A tyrosine on a helix of the target, with a second tyrosine right beside it, marked the site for this minibinder. The target was the CdiI immunity protein domain-containing protein from Roseiarcus fermentans. Every structure and every verdict on binding here was predicted by computation, and none was measured.

Target sequence: MEMAAPSDFYYLGSCFIRDDAPWGWNNFPEWAKQAIALTHLPPDKIESLKAFLDRILSSPDDKYVDSMWNEMGVSTIHVSPGGNSGGITRQWFTTIRELLDTVQVKSLE

Starting binder sequence: PSEAEVEATLKELRKLVIEIRKARIEADRDRVLELFSQAKEAVAGKENPSLAQFFKSVTGVVDFALESADPRLARRARRQQ

Predicted starting complex, target first:
């Protein structure tokens, strides 16, 4: 059994899944900003999530980064199965990582 | 399972994920558990890599929602502010 990602990583992925969300890579930053806001994570969870994403992004292996994107659970919506992404998932994680520095998240606490 | 069955199951799981997030917001632990039971039933007996991978993410979502839906932990956290 491999060590799993933290549960807030999966929760963030779930926040990309919405009944009314428009899909399109031309709008990924806006889609991600909305998903992050929906997490309602407290600041300490935001910091730990940033640290986990930094660990993913430190890998030079795009196949590993693609696998972590698929594990996050957004892949059932937008990632081509069975092929390498050409670096797009690394770009998507990078966008999320940058947004976590700037988006205001209202905690439920 | 067929490609159509896998796709239909993934659609069902996505709807359940949305409901789990709503249940977390409402701090409704029993509803989170009920929704997880429905997710388990949805994938039961269906061996497919995409379903298994997405179900792993559903499990992570439920784990997080249960942590957040404990009213005693939420009350203690507020008191410690």

The 81-residue binder faced the target with its first and third helices. From the first, Arg21 and Arg24 lay against the target's Tyr11 and hydrogen-bonded to nearby backbone. From the third, Ser57, Val61 and Phe64 covered the target's Tyr10 and Tyr11 between them. This starting design was the initial running best, and each new design was made from the running best and compared with it.

With methionine in place of Phe54, on the binder's third helix, computed binding went down. The ring had rested against the target's Ile17 and Gly73, whereas methionine only grazed them, and the binder's Arg24 lost contact with the target's Leu108. A broad, rigid ring probably covered this loop surface better than a flexible chain could.

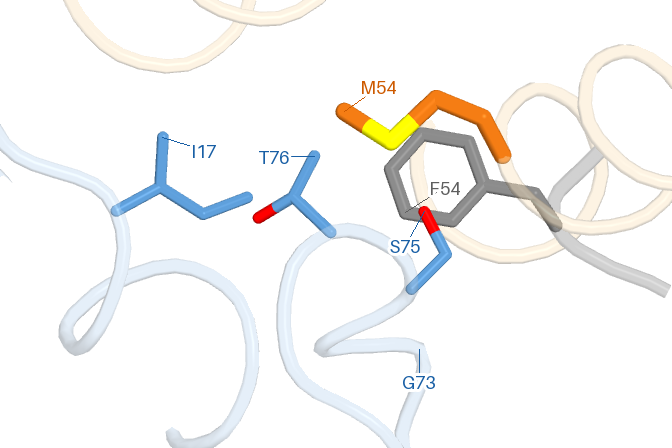
Methionine in place of Phe54 near the target's Ile17 and Gly73, with the old side chain gray, the new one orange and target residues blue. Only one of the repeated predictions is pictured each time, with dashes for its possible hydrogen bonds; the text follows the consensus of the predictions, so the two can differ.

Lysine in place of the neighboring Gln53 sent computed binding down sharply. Glutamine had lain against the target's Asn70 and Glu71, but lysine merely brushed Asn70 and formed no salt bridge with Glu71. The binder also shifted, losing contacts with the target's Ile77 and Leu108. Glutamine's amide may have fitted this polar edge in a way that a nearby opposite charge could not replace.

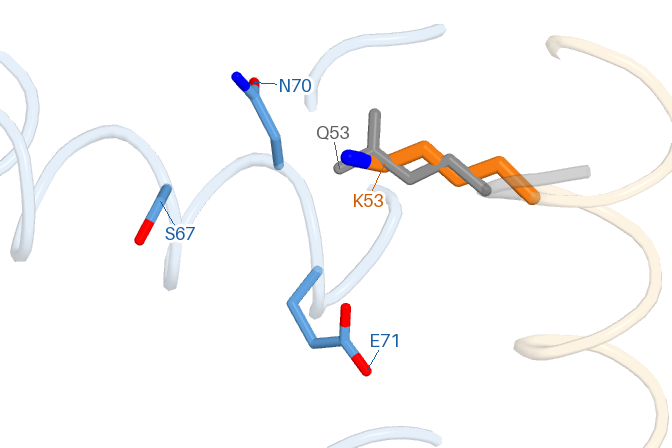
Lysine in place of Gln53, with the target's Ser67, Asn70 and Glu71.

The next design had leucine in place of Ile25 and alanine in place of Ser57, and computed binding went up. On the first helix, position 25 traded the target's Leu108 for His40, while alanine kept serine's contact with the target's Tyr10. The binder's Leu73 picked up Leu108, although a few contacts elsewhere lapsed. This comparison could not divide the credit between the mutations, and both entered the running best.

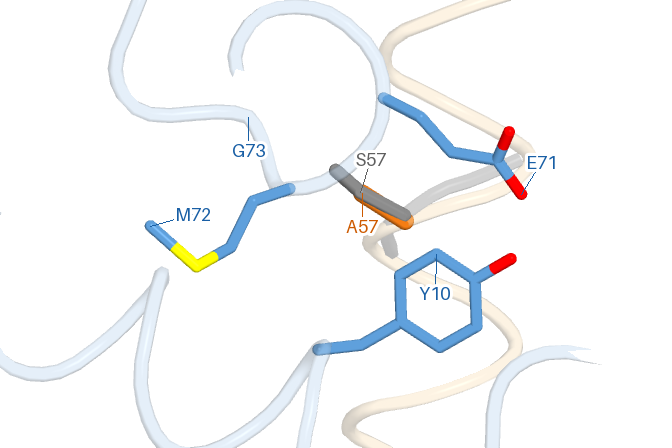
Alanine in place of Ser57, with the target's Tyr10, Glu71, Met72 and Gly73.

Computed binding went down steeply with serine in place of Gly60. Glycine, on the third helix, had only skimmed the target's Ser7 and Tyr10. Serine pressed against Tyr10, but the binder's Gln53, Phe54 and Ala57 each lost a contact. Even this small side chain seemed to prop the helix away from the target.

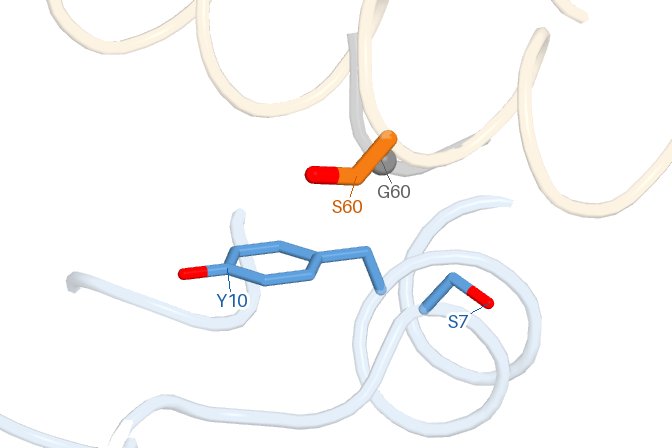
Serine in place of Gly60, with the target's Ser7 and Tyr10.

Glutamate in place of Ala57 took computed binding far down. Alanine had sat against the target's Tyr10, and with glutamate the complex could no longer be modelled reliably. A larger, negatively charged side chain was plausibly hard to accommodate so close to that ring and the target's Glu71.

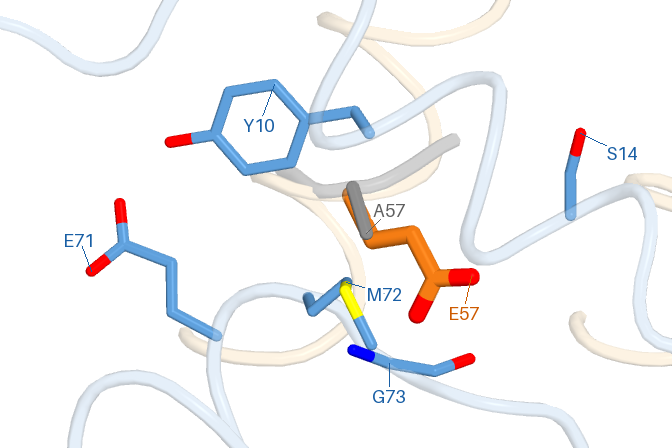
Glutamate in place of Ala57, with the target's Tyr10, Ser14 and Glu71.

One design combined valine in place of Ile18, phenylalanine in place of Leu73 and tyrosine in place of Arg76; computed binding went down. Isoleucine had spanned the target's Ile17, Arg18 and Asp19, but the shorter valine reached only Ile17. On the third helix, neither new ring kept its predecessor's contact with the target's Leu108. Any of these losses could have contributed.

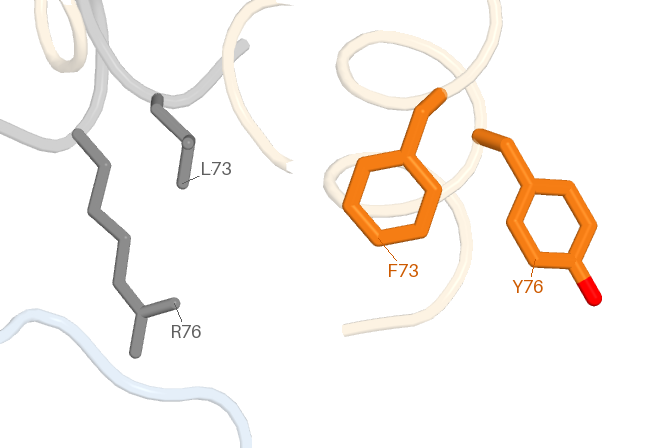
Tyrosine in place of Arg76 and phenylalanine in place of Leu73, with the old binder laid onto the new pose and no target residue close enough to draw.

Isoleucine in place of Arg24, together with glutamine in place of Ala57, brought computed binding down. Isoleucine still touched the target's Tyr11 but could not make arginine's hydrogen bonds to that residue or to the backbone of Thr39 and His40. Glutamine kept the target's Tyr10, reached Met72 and Gly73, and hydrogen-bonded to the Met72 backbone. Those gains apparently fell short of the losses, which included the salt bridge from the binder's Glu67 to the target's Lys45.

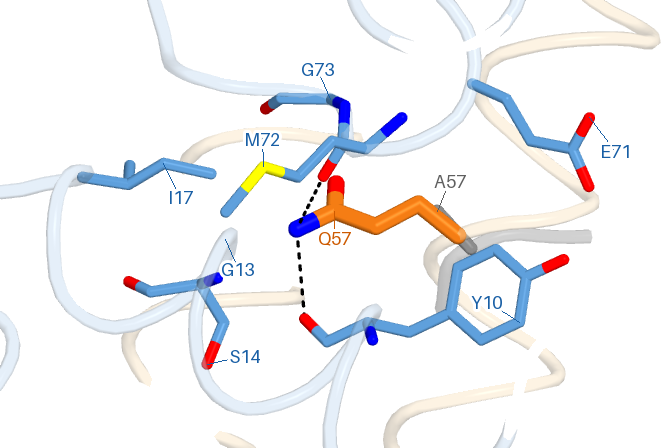
Glutamine in place of Ala57, with the target's Tyr10, Met72 and Gly73.

With threonine in place of Ile18, tyrosine in place of Arg21 and leucine in place of Arg72, computed binding went a long way down. No dependable placement of the binder emerged. Arg21 had lain along the target's Tyr11, Ser14 and Cys15, donating hydrogen bonds to the backbone of Ser14 and Ile17, an arrangement tyrosine was unlikely to copy. However, Ile18 had covered the target's loop from Ile17 to Asp19 and Arg72 had touched its Leu108, so no single cause could be assigned.

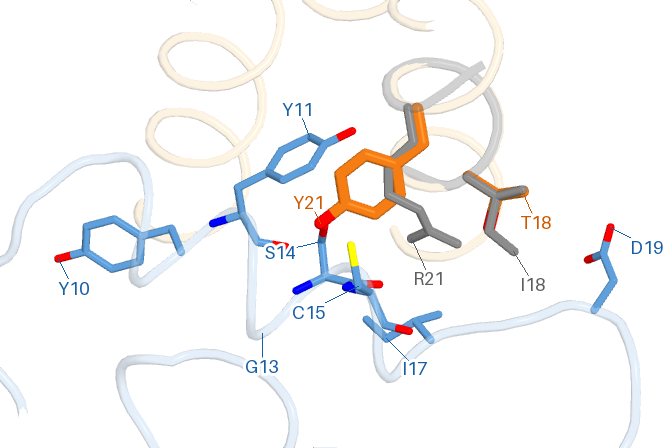
Tyrosine in place of Arg21 and threonine in place of Ile18, laid onto the earlier pose with the target's Tyr11, Ser14, Ile17 and Asp19.

Valine in place of Ala69, on the third helix, moved computed binding up. Neither residue made lasting contact with the target. Elsewhere, the binder's Arg24 and Leu25 came against the target's Leu108 as its Leu73 let go. The effect was presumably indirect, perhaps through a small adjustment between the binder's helices, and Val69 joined the running best.

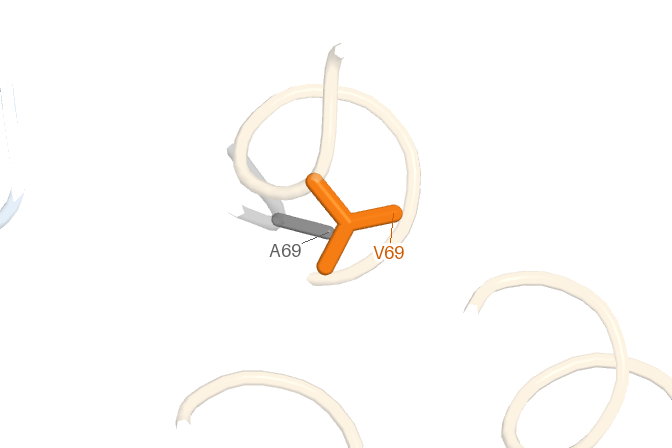
Valine in place of Ala69, with no target residue close enough to draw.

Computed binding went down for proline in place of Glu3 plus aspartate in place of Thr59. Neither position engaged the target before or after, and the binder's Asp63 actually gained a contact with the target's Ser7. The contacts left the decline unexplained, though both new residues are generally poor helix formers.

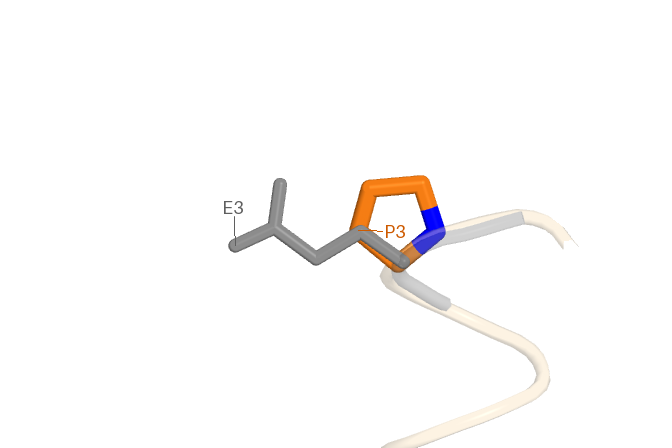
Proline in place of Glu3, with no target residue close enough to draw.

Tyrosine in place of Arg21, paired with glutamate in place of Gly60, drove computed binding down heavily. The prediction found no trustworthy arrangement of the two chains. This design gave up arginine's hydrogen bonds to the target's backbone and added a charged side chain where even serine had been costly, beside the target's Tyr10. Either might have been enough.

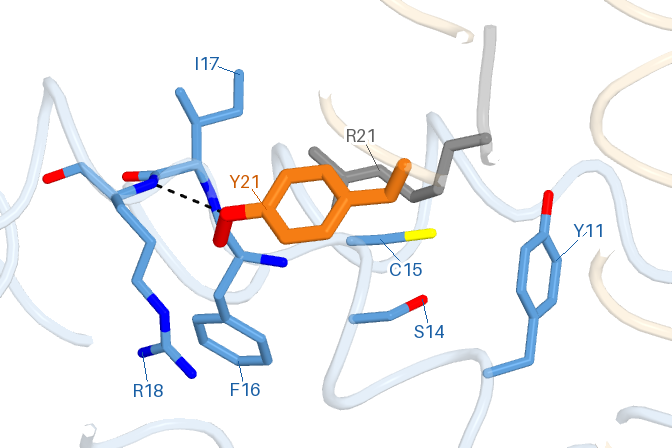
Tyrosine in place of Arg21, with the target's Tyr11, Ser14, Cys15 and Ile17.

Another design carried glycine in place of Glu19, alanine in place of Pro71 and glutamine in place of Arg72, and computed binding went up. Just beforehand, none of the three positions had held a stable contact with the target. Now Gln72 lay against the target's Leu108 and Ala71 brushed its Glu109, while Gly19 stayed clear. The binder's Phe54 also reached the target's Ser75. Closer contact at the margins may have helped, and all three mutations passed into the running best.

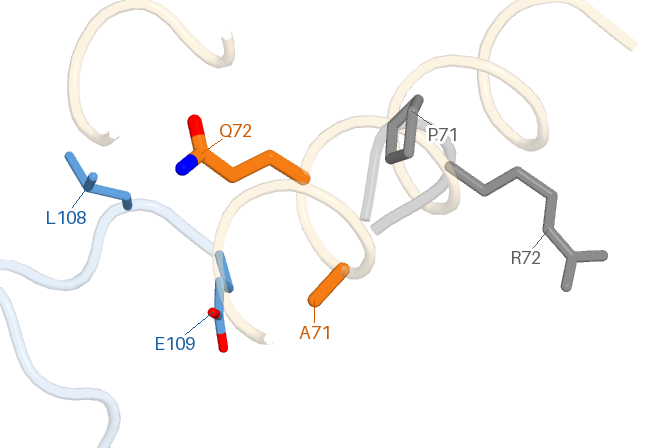
Glutamine in place of Arg72 and alanine in place of Pro71 near the target's Leu108 and Glu109, with the old binder laid onto the new pose.

Threonine in place of Gln53 and phenylalanine in place of Val61 together brought computed binding down. The short threonine only grazed the target's Asn70, where glutamine had rested, and Glu71. Phenylalanine added the target's Ser14 to valine's contacts with Tyr10 and Tyr11, but the binder's Phe54 lost the target's Ser75. Losing glutamine could again have mattered, as could crowding from the new ring.

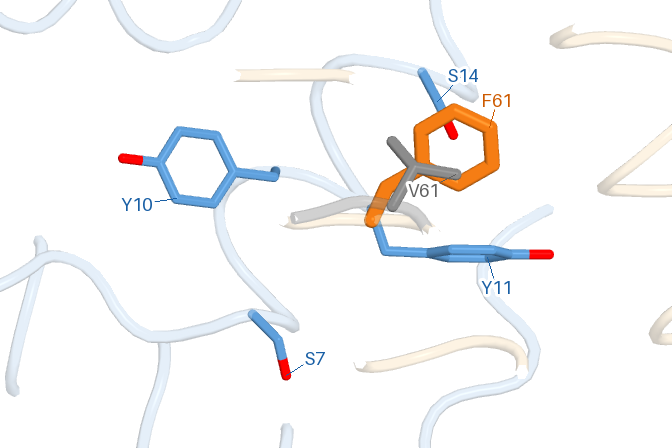
Phenylalanine in place of Val61, with the target's Ser7, Tyr10, Tyr11 and Ser14.

With glutamine in place of Gly19 and serine in place of Ala57, computed binding stayed about level. Position 19 remained out of contact, serine met the target's Tyr10 as alanine had, and the binder's Ile18 lost the target's Asp19 at no evident cost. The running best was unchanged.

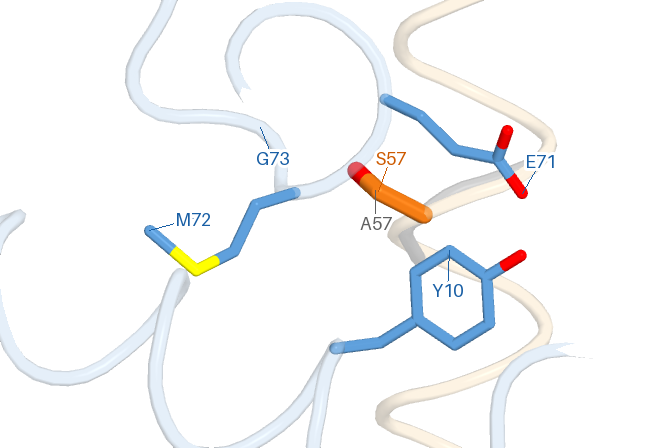
Serine in place of Ala57, with the target's Tyr10, Glu71, Met72 and Gly73.

For lysine in place of Arg24 and glutamate in place of Asp63, computed binding went far down. Both mutations preserved charge, yet the binder could not be placed with confidence. Asp63 had only skimmed the target's Ser7, whereas Arg24 had hydrogen-bonded to its Tyr11 and the backbone of Thr39 and His40. Like isoleucine, lysine lacked the flat guanidinium group that can serve several partners at once. That was a likely cause, though the glutamate could not be cleared.

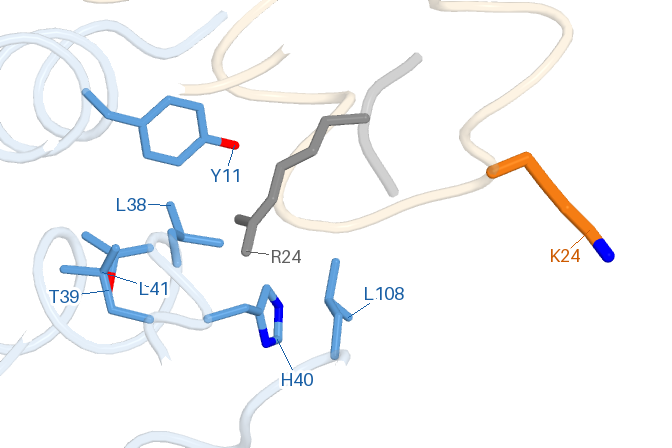
Lysine in place of Arg24, laid onto the earlier pose with the target's Tyr11, Thr39, His40 and Leu108.

Serine in place of Ala57, with no other mutation, left computed binding essentially unchanged, and the running best kept alanine. Both small side chains rested against the target's Tyr10. This hinted that the earlier gain from Leu25 and Ala57 owed more to the leucine, although the binder had changed in between.

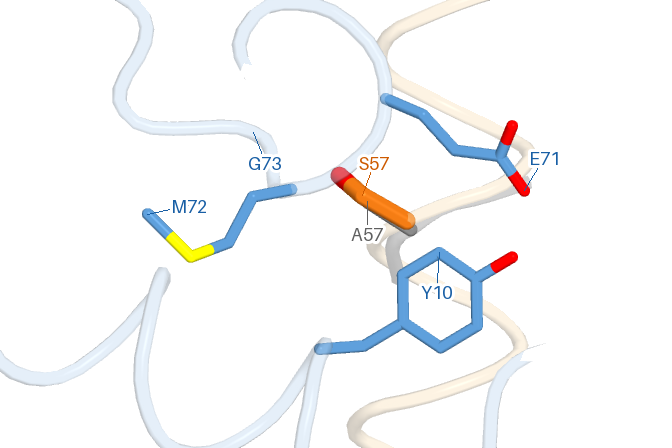
Serine in place of Ala57 beside the target's Tyr10, Glu71, Met72 and Gly73.

The best design overall therefore carried Gly19, Leu25, Ala57, Val69, Ala71 and Gln72. Its computed binding was far above that of the start, and its interface was predicted with confidence.

Final binder sequence: PSEAEVEATLKELRKLVIGIRKARLEADRDRVLELFSQAKEAVAGKENPSLAQFFKAVTGVVDFALESVDAQLARRARRQQ

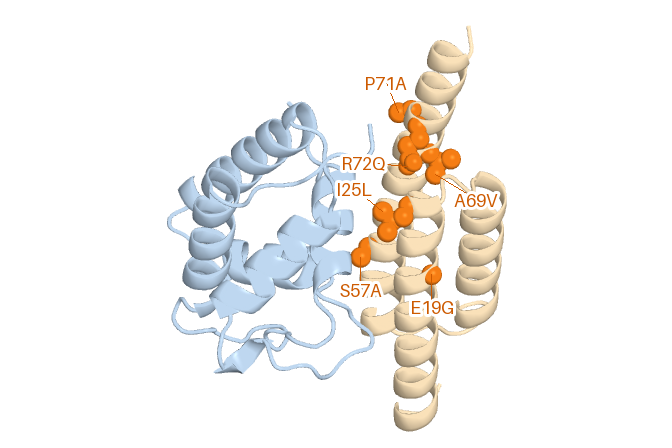
The whole final complex, with the target pale blue, the binder pale orange and side chains that differ from the start as orange spheres.

The predictions favored a binder that kept arginines at positions 21 and 24, lying against the target's Tyr11 and hydrogen-bonding to its backbone, although neither was mutated alone. Opposite the target's Tyr10 they favored small residues: glycine at 60, and alanine or serine at 57. Phenylalanine at 54 suited the target's Ile17 and Gly73, and glutamine at 53 suited its Asn70. The binder's Ile18 and Val61 supplied hydrophobic cover, while its Phe64 and its salt bridges from Lys56 to the target's Glu71 and from Glu67 to the target's Lys45 were present but untested.

Gains came with mutations around the margins, including the binder's Leu25 and Gln72 near the target's Leu108, and its Val69 just outside the interface. What the predictions disfavored was added bulk or negative charge beside the target's Tyr10, loss of the binder's Gln53 or Phe54, and designs that replaced either central arginine, even with another positive residue.